# Substitutions in an antibody against a Hexamita inflata rhodanese-like domain

How does an antibody grip a loop that mixes aromatic rings with polar groups? This site on a rhodanese-like domain from Hexamita inflata offers histidine, phenylalanine and tyrosine beside helices bearing glutamine and lysine. A binder has to cover oily surfaces without stranding groups that need hydrogen bonds.

Target sequence: MMQMFSPSSLIIDVRDHDYGLGGCIQNAIHIPHFYPQKIINRVNNSPFIFIYVYCQCGLNRSVKIANILRENCFGKEIFVIEGGFTQFSDEFRQFIV

Starting antibody Fv: VH: QVQLQQSGAELVKPGASVKLSCKASGYAAGGSYSYWVKQRPGQGLEWIGEINTHTGETNFNEKFKSKATLTVDKSSSTAYMQLSSLTSEDSAVYYCTRGDMFAYWGQGTLVTVSA VL: DIQMTQSPASLSVSVGETVTITCRASENIGLNLAWYQQKQGKSPQLLVYAIFMLADGVPSRFSGSGSGTQYSLKINSLQSEDFGSYYCQHHDENTYTFGGGTKLEIK

Predicted structure:
Amino acid sequence: MMQMFSPSSLIIDVRDHDYGLGGCIQNAIHIPHFYPQKIINRVNNSPFIFIYVYCQCGLNRSVKIANILRENCFGKEIFVIEGGFTQFSDEFRQFIV
Amino acid sequence: QVQLQQSGAELVKPGASVKLSCKASGYAAGGSYSYWVKQRPGQGLEWIGEINTHTGETNFNEKFKSKATLTVDKSSSTAYMQLSSLTSEDSAVYYCTRGDMFAYWGQGTLVTVSA
Amino acid sequence: DIQMTQSPASLSVSVGETVTITCRASENIGLNLAWYQQKQGKSPQLLVYAIFMLADGVPSRFSGSGSGTQYSLKINSLQSEDFGSYYCQHHDENTYTFGGGTKLEIK
């Protein structure tokens, strides 16, 4: 089982208008990138240690949110899913819902 | 690209009701909510309320709870706002919006309440 | 309920000047602060969200800042297309509150 699907991991889909295009990563929660305070609160109020953030392409929205989380969420390891949903779904079809 | 087309201007008498429409098109859904905003001539913006376009659940600014009624027609992707018991205070432009952070705005509908 | 006090109410400025508009919240609102621009005769448009994040297509001459209860929108080297009204907005899960607005007019 990949680390991102472990009980210690939280996956956050930060897509907005494009949320759900091609599906979603299994177990991801959805909080659009417009609401960083809501994301910070969710991460800080959770027991999860590893936080995975993704948008569609992995180049903009998810990177910006990850940087905000690194500055505001202590004791957490923050990861951006490389290539975003598009690359992940091409490589790991079995984990798309 | 989301486009919101609002119904045309209304000239109505005090005490009457009016029903405004907002049709959404060209849209892959991000947000589930339709919002309404009031702007009186030369004045600022006021949020009226919101409706979940999937469930029909509503939430209102307290100032507008007895004034506005929100509904949706899912089959036509059209949201409606009815304003009741109109007074001169209700003369304004009314905007519909969609998307997170009011990302998409209609062109506005002018309502003029005149005796 | 959160109250948003925006200042100034209006401002006469020339193209090329730097403008700062302020917004005060009645309590700490965290990152829940946005700015909207309304050009003359047009619908409002989202300009800035989460205090400092520019919406898509917004020029880099716009910047947002602030924390706690005090927030600012800055326009460096004002352009002719920037004239119009600006509104701050507080949002939470259940309510949306706009500031009173600031009208930017040609001097």
């Amino acid at each position: 089982m990949m680390q991102m699907f472990s009980p210690s991991s939280l996956i956050i889909d930060v897509r907005d208008h494009d949320y759900g295009l091609g599906g979603c990563i299994q177990n991801a929660i959805h909080i659009p990138h417009f609401y960083p305070q809501k994301i910070i609160n969710r991460v800080n109020n959770s027991p999860f240690i590893f936080i995975y953030v993704y948008c569609q392409c992995g180049l903009n929205r998810s990177v910006k949110i990850a940087n905000i989380l690194r500055e505001n969420c202590f004791g957490k390891e923050i990861f951006v899913i490389e290539g975003g949903f598009t690359q992940f779904s091409d490589e790991f079809r079995q984990f798309i819902v | 690209q989301v486009q919101l087309q609002q119904s045309g201007a209304e000239l109505v008498k005090p005490g009457a009701s009016v029903k405004l429409s907002c049709k959404a098109s060209g849209y892959a859904a991000g947000g589930s909510y339709s919002y309404w905003v009031k702007q009186r001539p030369g004045q600022g913006l006021e949020w009226i309320g919101e409706i979940n376009t999937h469930t029909g659940e509503t939430n209102f600014n307290e100032k507008f709870k007895s004034k506005a009624t929100l509904t949706v027609d899912k089959s036509s992707s059209t949201a409606y706002m009815q304003l009741s018991s109109l007074t001169s205070e209700d003369s304004a432009v009314y905007y519909c919006t969609r998307g997170d952070m009011f990302a998409y705005w209609g062109q506005g509908t002018l309502v003029t309440v005149s005796a | 309920d959160i109250q948003m006090t925006q200042s100034p109410a209006s401002l006469s400025v020339s193209v090329g000047e730097t403008v700062t508009i302020t917004c005060r919240a009645s309590e700490n609102i965290g990152l829940n602060l946005a700015w909207y621009q309304q050009k003359q005769g047009k619908s409002p448009q989202l300009l800035v969200y989460a205090i400092f994040m520019l919406a898509d297509g917004v020029p880099s001459r716009f910047s947002g800042s602030g924390s706690g209860t005090q927030y600012s929108l800055k326009i460096n080297s004002l352009q002719s297309e920037d004239f119009g009204s600006y509104y701050c907005q507080h949002h939470d899960e259940n309510t949306y509150t706009f500031g009173g607005g600031t009208k930017l007019e040609i001097k």

All structures and outcomes here are computed, and none has been tested experimentally. H: and L: mark the antibody's heavy and light chains, each numbered sequentially; unprefixed residues belong to the target. Each step modifies the running best, initially the starting design.

## Step 1: L:G30L

Problem: What happens when L:G30L gives this CDR-L1 position a side chain?

Solution: The variant is predicted to bind more tightly and becomes the running best. L:Gly30 only grazes Gln37, whereas leucine rests against it. The added nonpolar surface probably helps, since even a polar glutamine has methylene groups to cover.

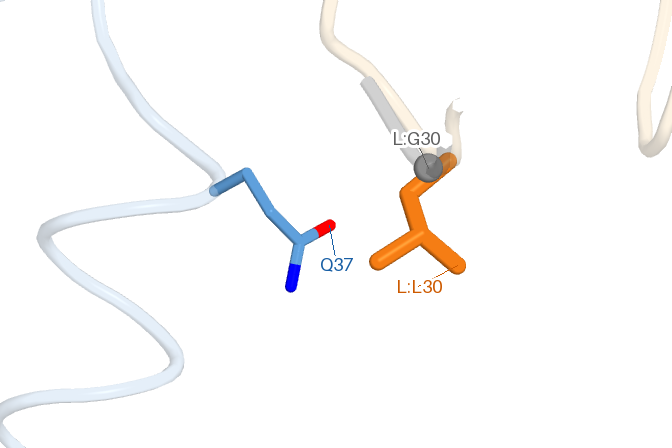
L:G30L beside Gln37, with the old side chain in gray, the new in orange and the target in blue. Dashes in these pictures mark polar contacts in a single prediction; a bond that most other predictions lack is treated as absent in the text.

## Step 2: H:A29L, L:L31H, L:H91V

Problem: How do H:A29L in CDR-H1, L:L31H in CDR-L1 and L:H91V in CDR-L3 fare together?

Solution: Predicted binding is far weaker, and the running best stays. Beforehand, H:Ala29 skims Asp16 and His17, L:Leu31 lies against Pro36, and L:His91 meets Tyr35. A polar ring may suit proline poorly, and valine may fall short of the tyrosine, but the variant has no reliable pose to confirm either idea.

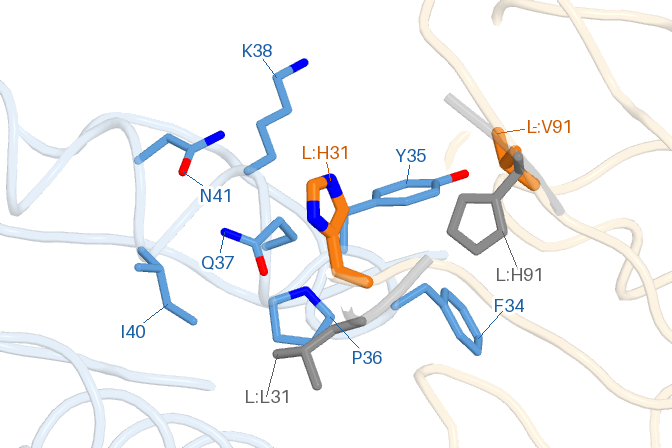
L:L31H and L:H91V near Tyr35, Pro36 and Gln37, overlaid on the earlier pose.

## Step 3: H:Y104H, L:L31H, L:M53T

Problem: What about L:L31H with H:Y104H in CDR-H3 and L:M53T in CDR-L2?

Solution: This combination is also predicted to bind much more weakly and is dropped. Its placement is uncertain. It replaces the leucine on Pro36, a tyrosine brushing His17, and a methionine covering Lys64 and Ile68. Appearing in both setbacks makes L:His31 suspect, though it is never tested alone.

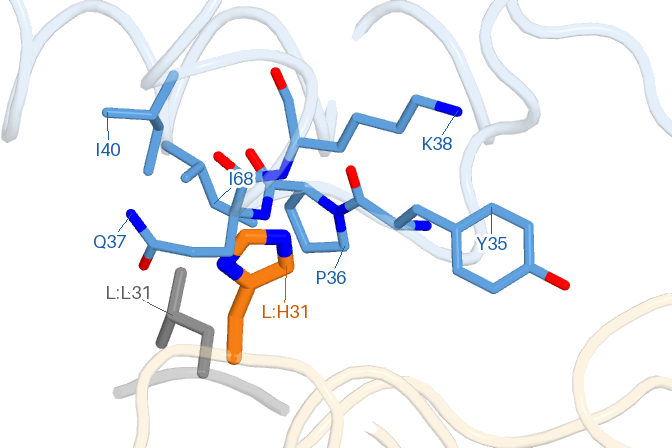
L:L31H near Pro36 and Gln37, overlaid on the earlier pose.

## Step 4: H:Y33E, L:M53L, L:Y96W

Problem: What comes of H:Y33E in CDR-H1, L:M53L in CDR-L2 and L:Y96W in CDR-L3?

Solution: Tighter binding is predicted, so all three carry forward. Neither residue at H:33 contacts the target consistently, and L:Leu53 touches Lys64 and Ile68 less than methionine does. The larger ring of L:Trp96 just reaches Tyr35. These contacts do not readily explain the gain.

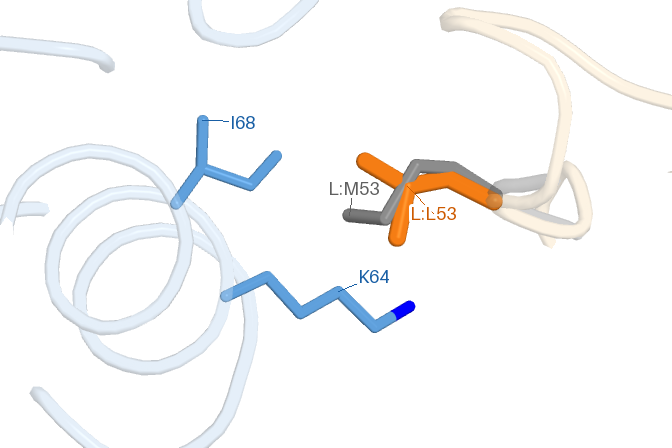
L:M53L beside Lys64 and Ile68.

## Step 5: L:L30I, L:Y49F, L:F52R

Problem: How does the design respond to L:L30I, the framework substitution L:Y49F, and L:F52R in CDR-L2?

Solution: It is predicted to bind more weakly, leaving the running best in place. L:Ile30 still meets Gln37. L:Phe49 stays against His33 and Phe34 but lacks the hydroxyl for hydrogen bonding to His33. L:Arg52 trades packing on Ile68 for a salt bridge with Glu71, which may not repay those losses because water competes for surface charges.

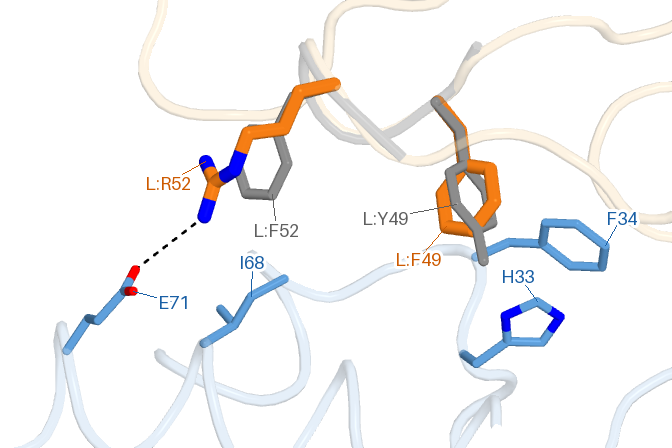
L:Y49F and L:F52R with His33, Phe34, Ile68 and Glu71.

## Step 6: L:L53F

Problem: What does L:L53F, an aromatic ring in CDR-L2, do by itself?

Solution: Predicted binding is essentially unchanged, so leucine stays. L:Phe53 covers Lys64 and Ile68 more fully, but neighbouring L:Phe52 loses Ile68. Meanwhile L:Leu31 gains packing on Pro36 and loses its backbone hydrogen bond to Gln37. The gains and losses appear to cancel.

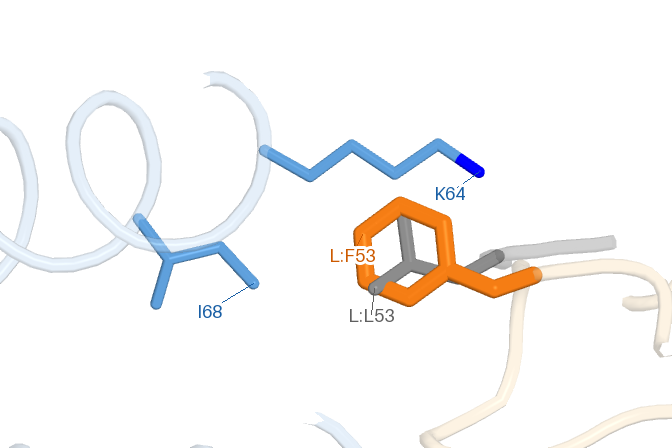
L:L53F beside Lys64 and Ile68.

## Step 7: H:Y27W, H:D100N, L:E93A

Problem: Where do H:Y27W in CDR-H1, H:D100N in CDR-H3 and L:E93A in CDR-L3 lead?

Solution: They lead to far weaker predicted binding and are discarded. In the running best, H:Tyr27 grazes His17 and Leu21, while L:Glu93 forms a salt bridge with Lys38. H:Asp100 nestles against Pro32, Phe34 and Tyr35 and hydrogen bonds to that tyrosine. Removing two negative charges may matter, but no dependable pose emerges.

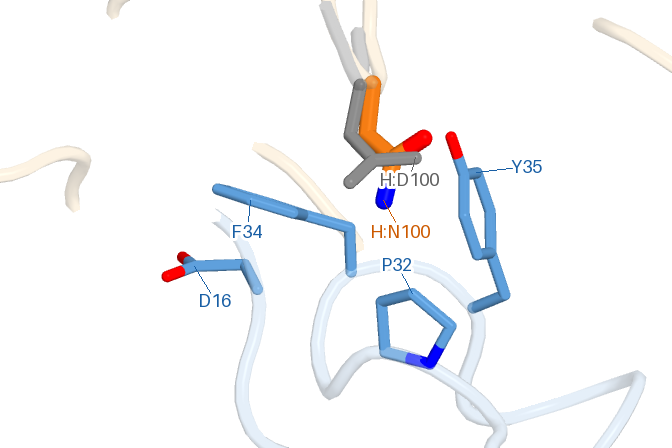
H:D100N near Asp16, Pro32, Phe34 and Tyr35, overlaid on the earlier pose.

## Step 8: H:A29S, H:D100P, L:E93D

Problem: What is the effect of combining H:A29S, H:D100P and L:E93D?

Solution: The variant is predicted to bind more weakly and is set aside. H:Ser29 hydrogen bonds to the backbone of Tyr19, and H:Val2, H:Tyr27 and H:Ala28 gain contacts with His17. However, the shorter L:Asp93 hardly reaches Lys38. H:Pro100 keeps the aspartate's packing and adds Asp16, but loses the hydrogen bond to Tyr35.

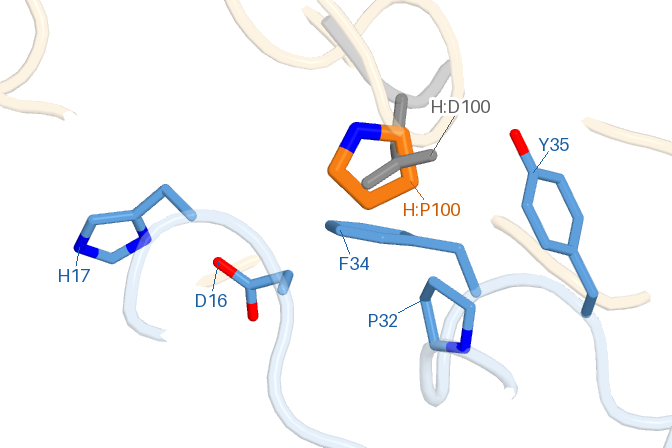
H:D100P among Asp16, His17, Pro32, Phe34 and Tyr35.

## Step 9: H:A29S, H:A103L, L:E93D

Problem: What if H:A29S and L:E93D come with H:A103L in CDR-H3 instead?

Solution: This version is predicted to bind more tightly and becomes the running best. H:Ser29 hydrogen bonds to the backbone of His17, which alanine's side chain cannot do, and H:Leu103 just reaches Phe34. The Lys38 salt bridge is lost again, so it seems dispensable. The contrast with step 8 suggests a benefit from keeping H:Asp100, adding H:Leu103, or both.

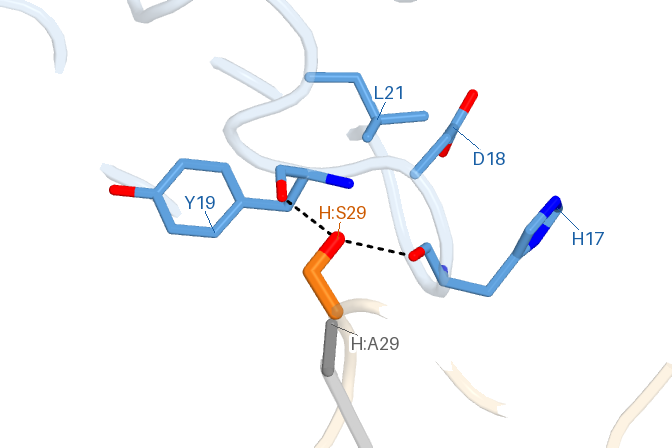
H:A29S near His17, Asp18, Tyr19 and Leu21.

## Step 10: H:A28L, H:G31L, H:S32P

Problem: How does reshaping CDR-H1 with H:A28L, H:G31L and H:S32P turn out?

Solution: The design is predicted to bind about as well as before, and the running best stands. H:Leu31 gains contact with His17, while H:28 and H:32 have no lasting target contact before or after. Extra packing at this edge seems to add little.

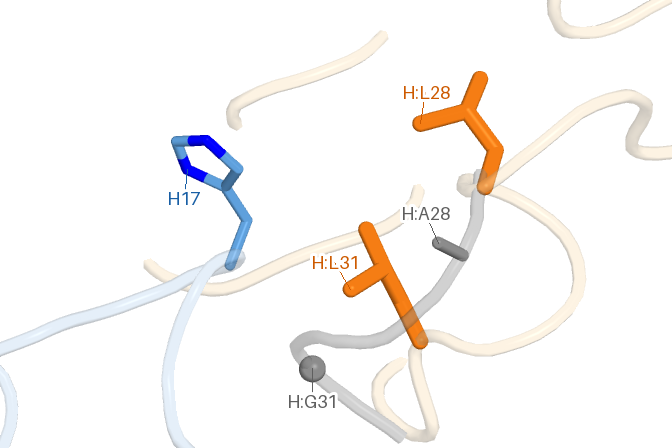
H:G31L and H:A28L with His17, the earlier binder overlaid on the new pose.

## Step 11: H:S29Y, H:D100M, H:M101K

Problem: What follows from H:S29Y plus the adjacent CDR-H3 substitutions H:D100M and H:M101K?

Solution: Predicted binding weakens sharply, and none is kept. The serine and aspartate that hydrogen bond to His17 and Tyr35 are gone. So is H:Met101, which lies against Phe34 and Tyr35 and bonds to the latter through its backbone. Burying lysine's charge there could be costly, although the new pose is too uncertain to tell.

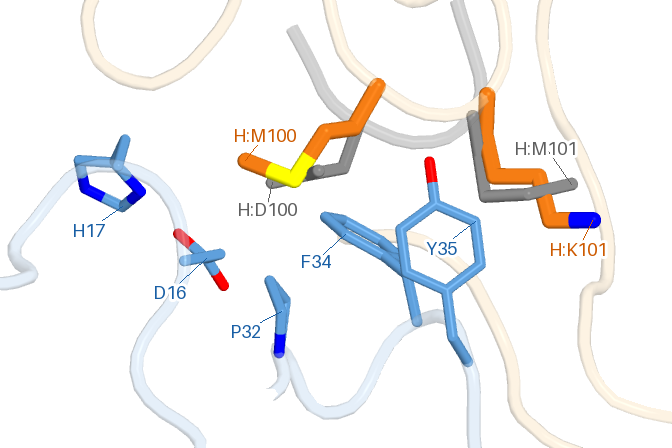
H:D100M and H:M101K near Asp16, Pro32, Phe34 and Tyr35.

## Step 12: H:S29K, H:D100L, H:L103Y

Problem: How do H:S29K, H:D100L and H:L103Y affect the design?

Solution: It is predicted to bind far more weakly, so the running best remains. All three side chains find partners: H:Lys29 meets Leu21, H:Tyr103 meets Phe34, and H:Leu100 touches Asp16, Pro32, Phe34 and Tyr35. Yet the hydrogen bonds from H:29 and H:100 vanish, and packing apparently cannot replace them.

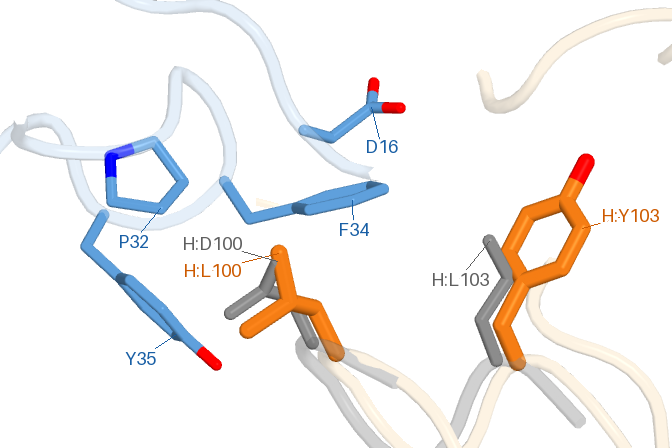
H:D100L and H:L103Y with Asp16, Pro32, Phe34 and Tyr35.

## Step 13: H:S29M, L:L31Y, L:Y49L

Problem: What results from H:S29M together with L:L31Y and L:Y49L?

Solution: Much weaker binding is predicted, and the set is dropped. L:Tyr31 keeps the backbone bond to Gln37, packs against Gln37, Ile40, Ile68 and Asn72, and hydrogen bonds to Asn72. But L:Leu49 retains only Phe34, abandoning His33, and H:Met29 touches His17 without hydrogen bonding. H:Met101 also loses its backbone bond to Tyr35. These losses plausibly outweigh the tyrosine's new contacts.

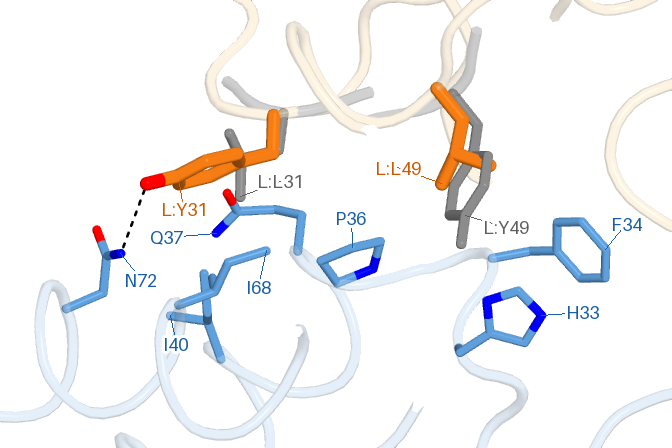
L:L31Y and L:Y49L with His33, Phe34, Gln37, Ile40, Ile68 and Asn72.

## Step 14: H:D100P, L:L30Y, L:L53F

Problem: How does H:D100P fare alongside L:L30Y and L:L53F?

Solution: The trio is predicted to bind more weakly and is not adopted. L:Tyr30 rests on Gln37 as leucine does, and H:Leu103 settles against Phe34. L:Phe53 again covers Lys64 and Ile68 while L:Phe52 loses Ile68. Since L:L53F alone is neutral in step 6, proline's missing hydrogen bond to Tyr35 is a plausible cause, though L:Tyr30 could contribute.

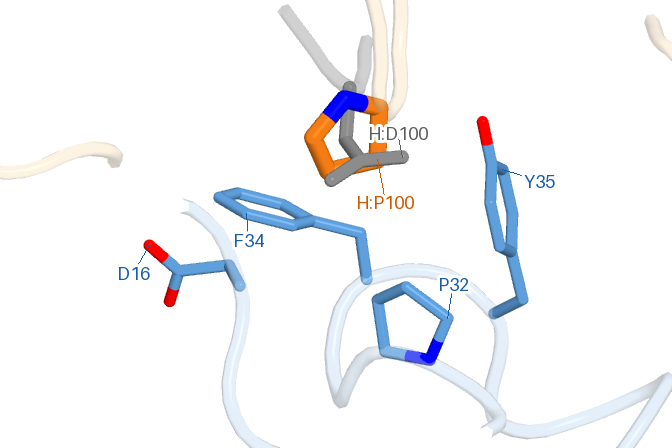
H:D100P among Asp16, Pro32, Phe34 and Tyr35.

## Step 15: H:M101V, L:N32Y, L:W96M

Problem: What happens with H:M101V, L:N32Y in CDR-L1 and L:W96M?

Solution: The variant is predicted to bind far more weakly, and the running best holds. Beforehand, H:Met101 covers Phe34 and Tyr35, L:Asn32 meets Gln37, and L:Trp96 brushes Tyr35. Valine may be too short or tyrosine too bulky, but without a trustworthy pose both are guesses.

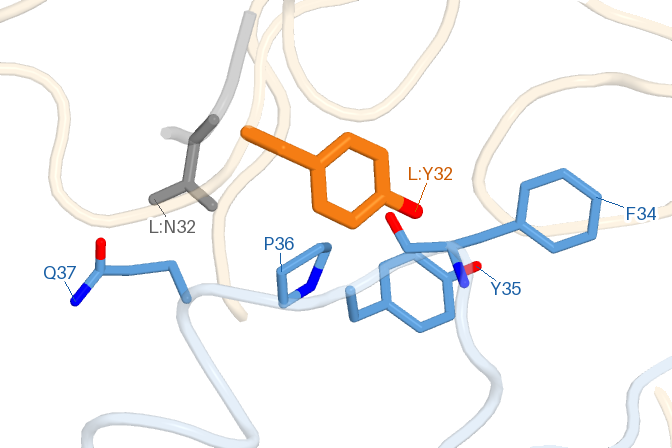
L:N32Y near Phe34, Tyr35, Pro36 and Gln37, overlaid on the earlier pose.

## The resulting design

The overall best comes from step 9 and carries H:A29S, H:Y33E, H:A103L, L:G30L, L:M53L, L:E93D and L:Y96W. It is predicted to bind far more tightly than the start, with a confidently modelled interface.

Final sequence: VH: QVQLQQSGAELVKPGASVKLSCKASGYASGGSESYWVKQRPGQGLEWIGEINTHTGETNFNEKFKSKATLTVDKSSSTAYMQLSSLTSEDSAVYYCTRGDMFLYWGQGTLVTVSA VL: DIQMTQSPASLSVSVGETVTITCRASENILLNLAWYQQKQGKSPQLLVYAIFLLADGVPSRFSGSGSGTQYSLKINSLQSEDFGSYYCQHHDDNTWTFGGGTKLEIK

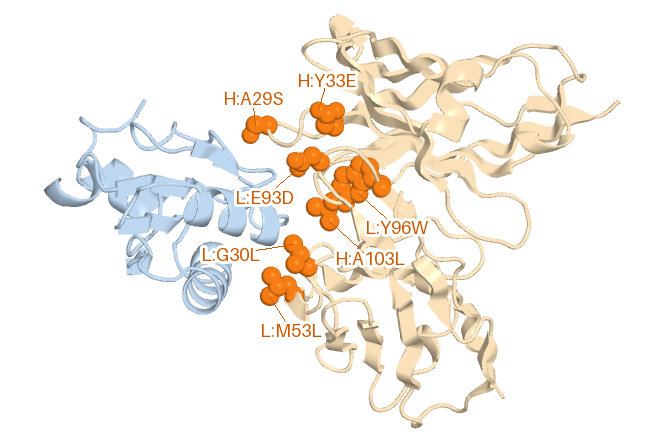
The final complex, with the target pale blue, the binder pale orange and substituted side chains as orange spheres.

## What this target wants

The predictions favor a grip on His33 through Gln37 that combines packing with hydrogen bonds. Around Phe34 and Tyr35, they favor a small charged acceptor at H:Asp100 and a long nonpolar side chain at H:Met101, supported by L:Leu46 and L:His91. L:Tyr49 supplies both a ring and a hydroxyl for His33, and L:Ala50 sits against Pro36.

At Gln37, leucine over glycine at L:30 is the only gain isolated to one substitution; L:Asn32 and the backbone of L:Leu31 complete that contact. Farther out, the best design pairs aromatic L:Phe52 with Ile68 and small, polar H:Ser29 with the His17 backbone.

The predictions argue against trading these hydrogen bonds for bulk. Every variant replacing H:Asp100, L:Tyr49 or L:Leu31 fares worse, though always with other substitutions present. Extra packing from L:53 or H:31 brings no clear predicted gain, and the salt bridge to Lys38 appears optional.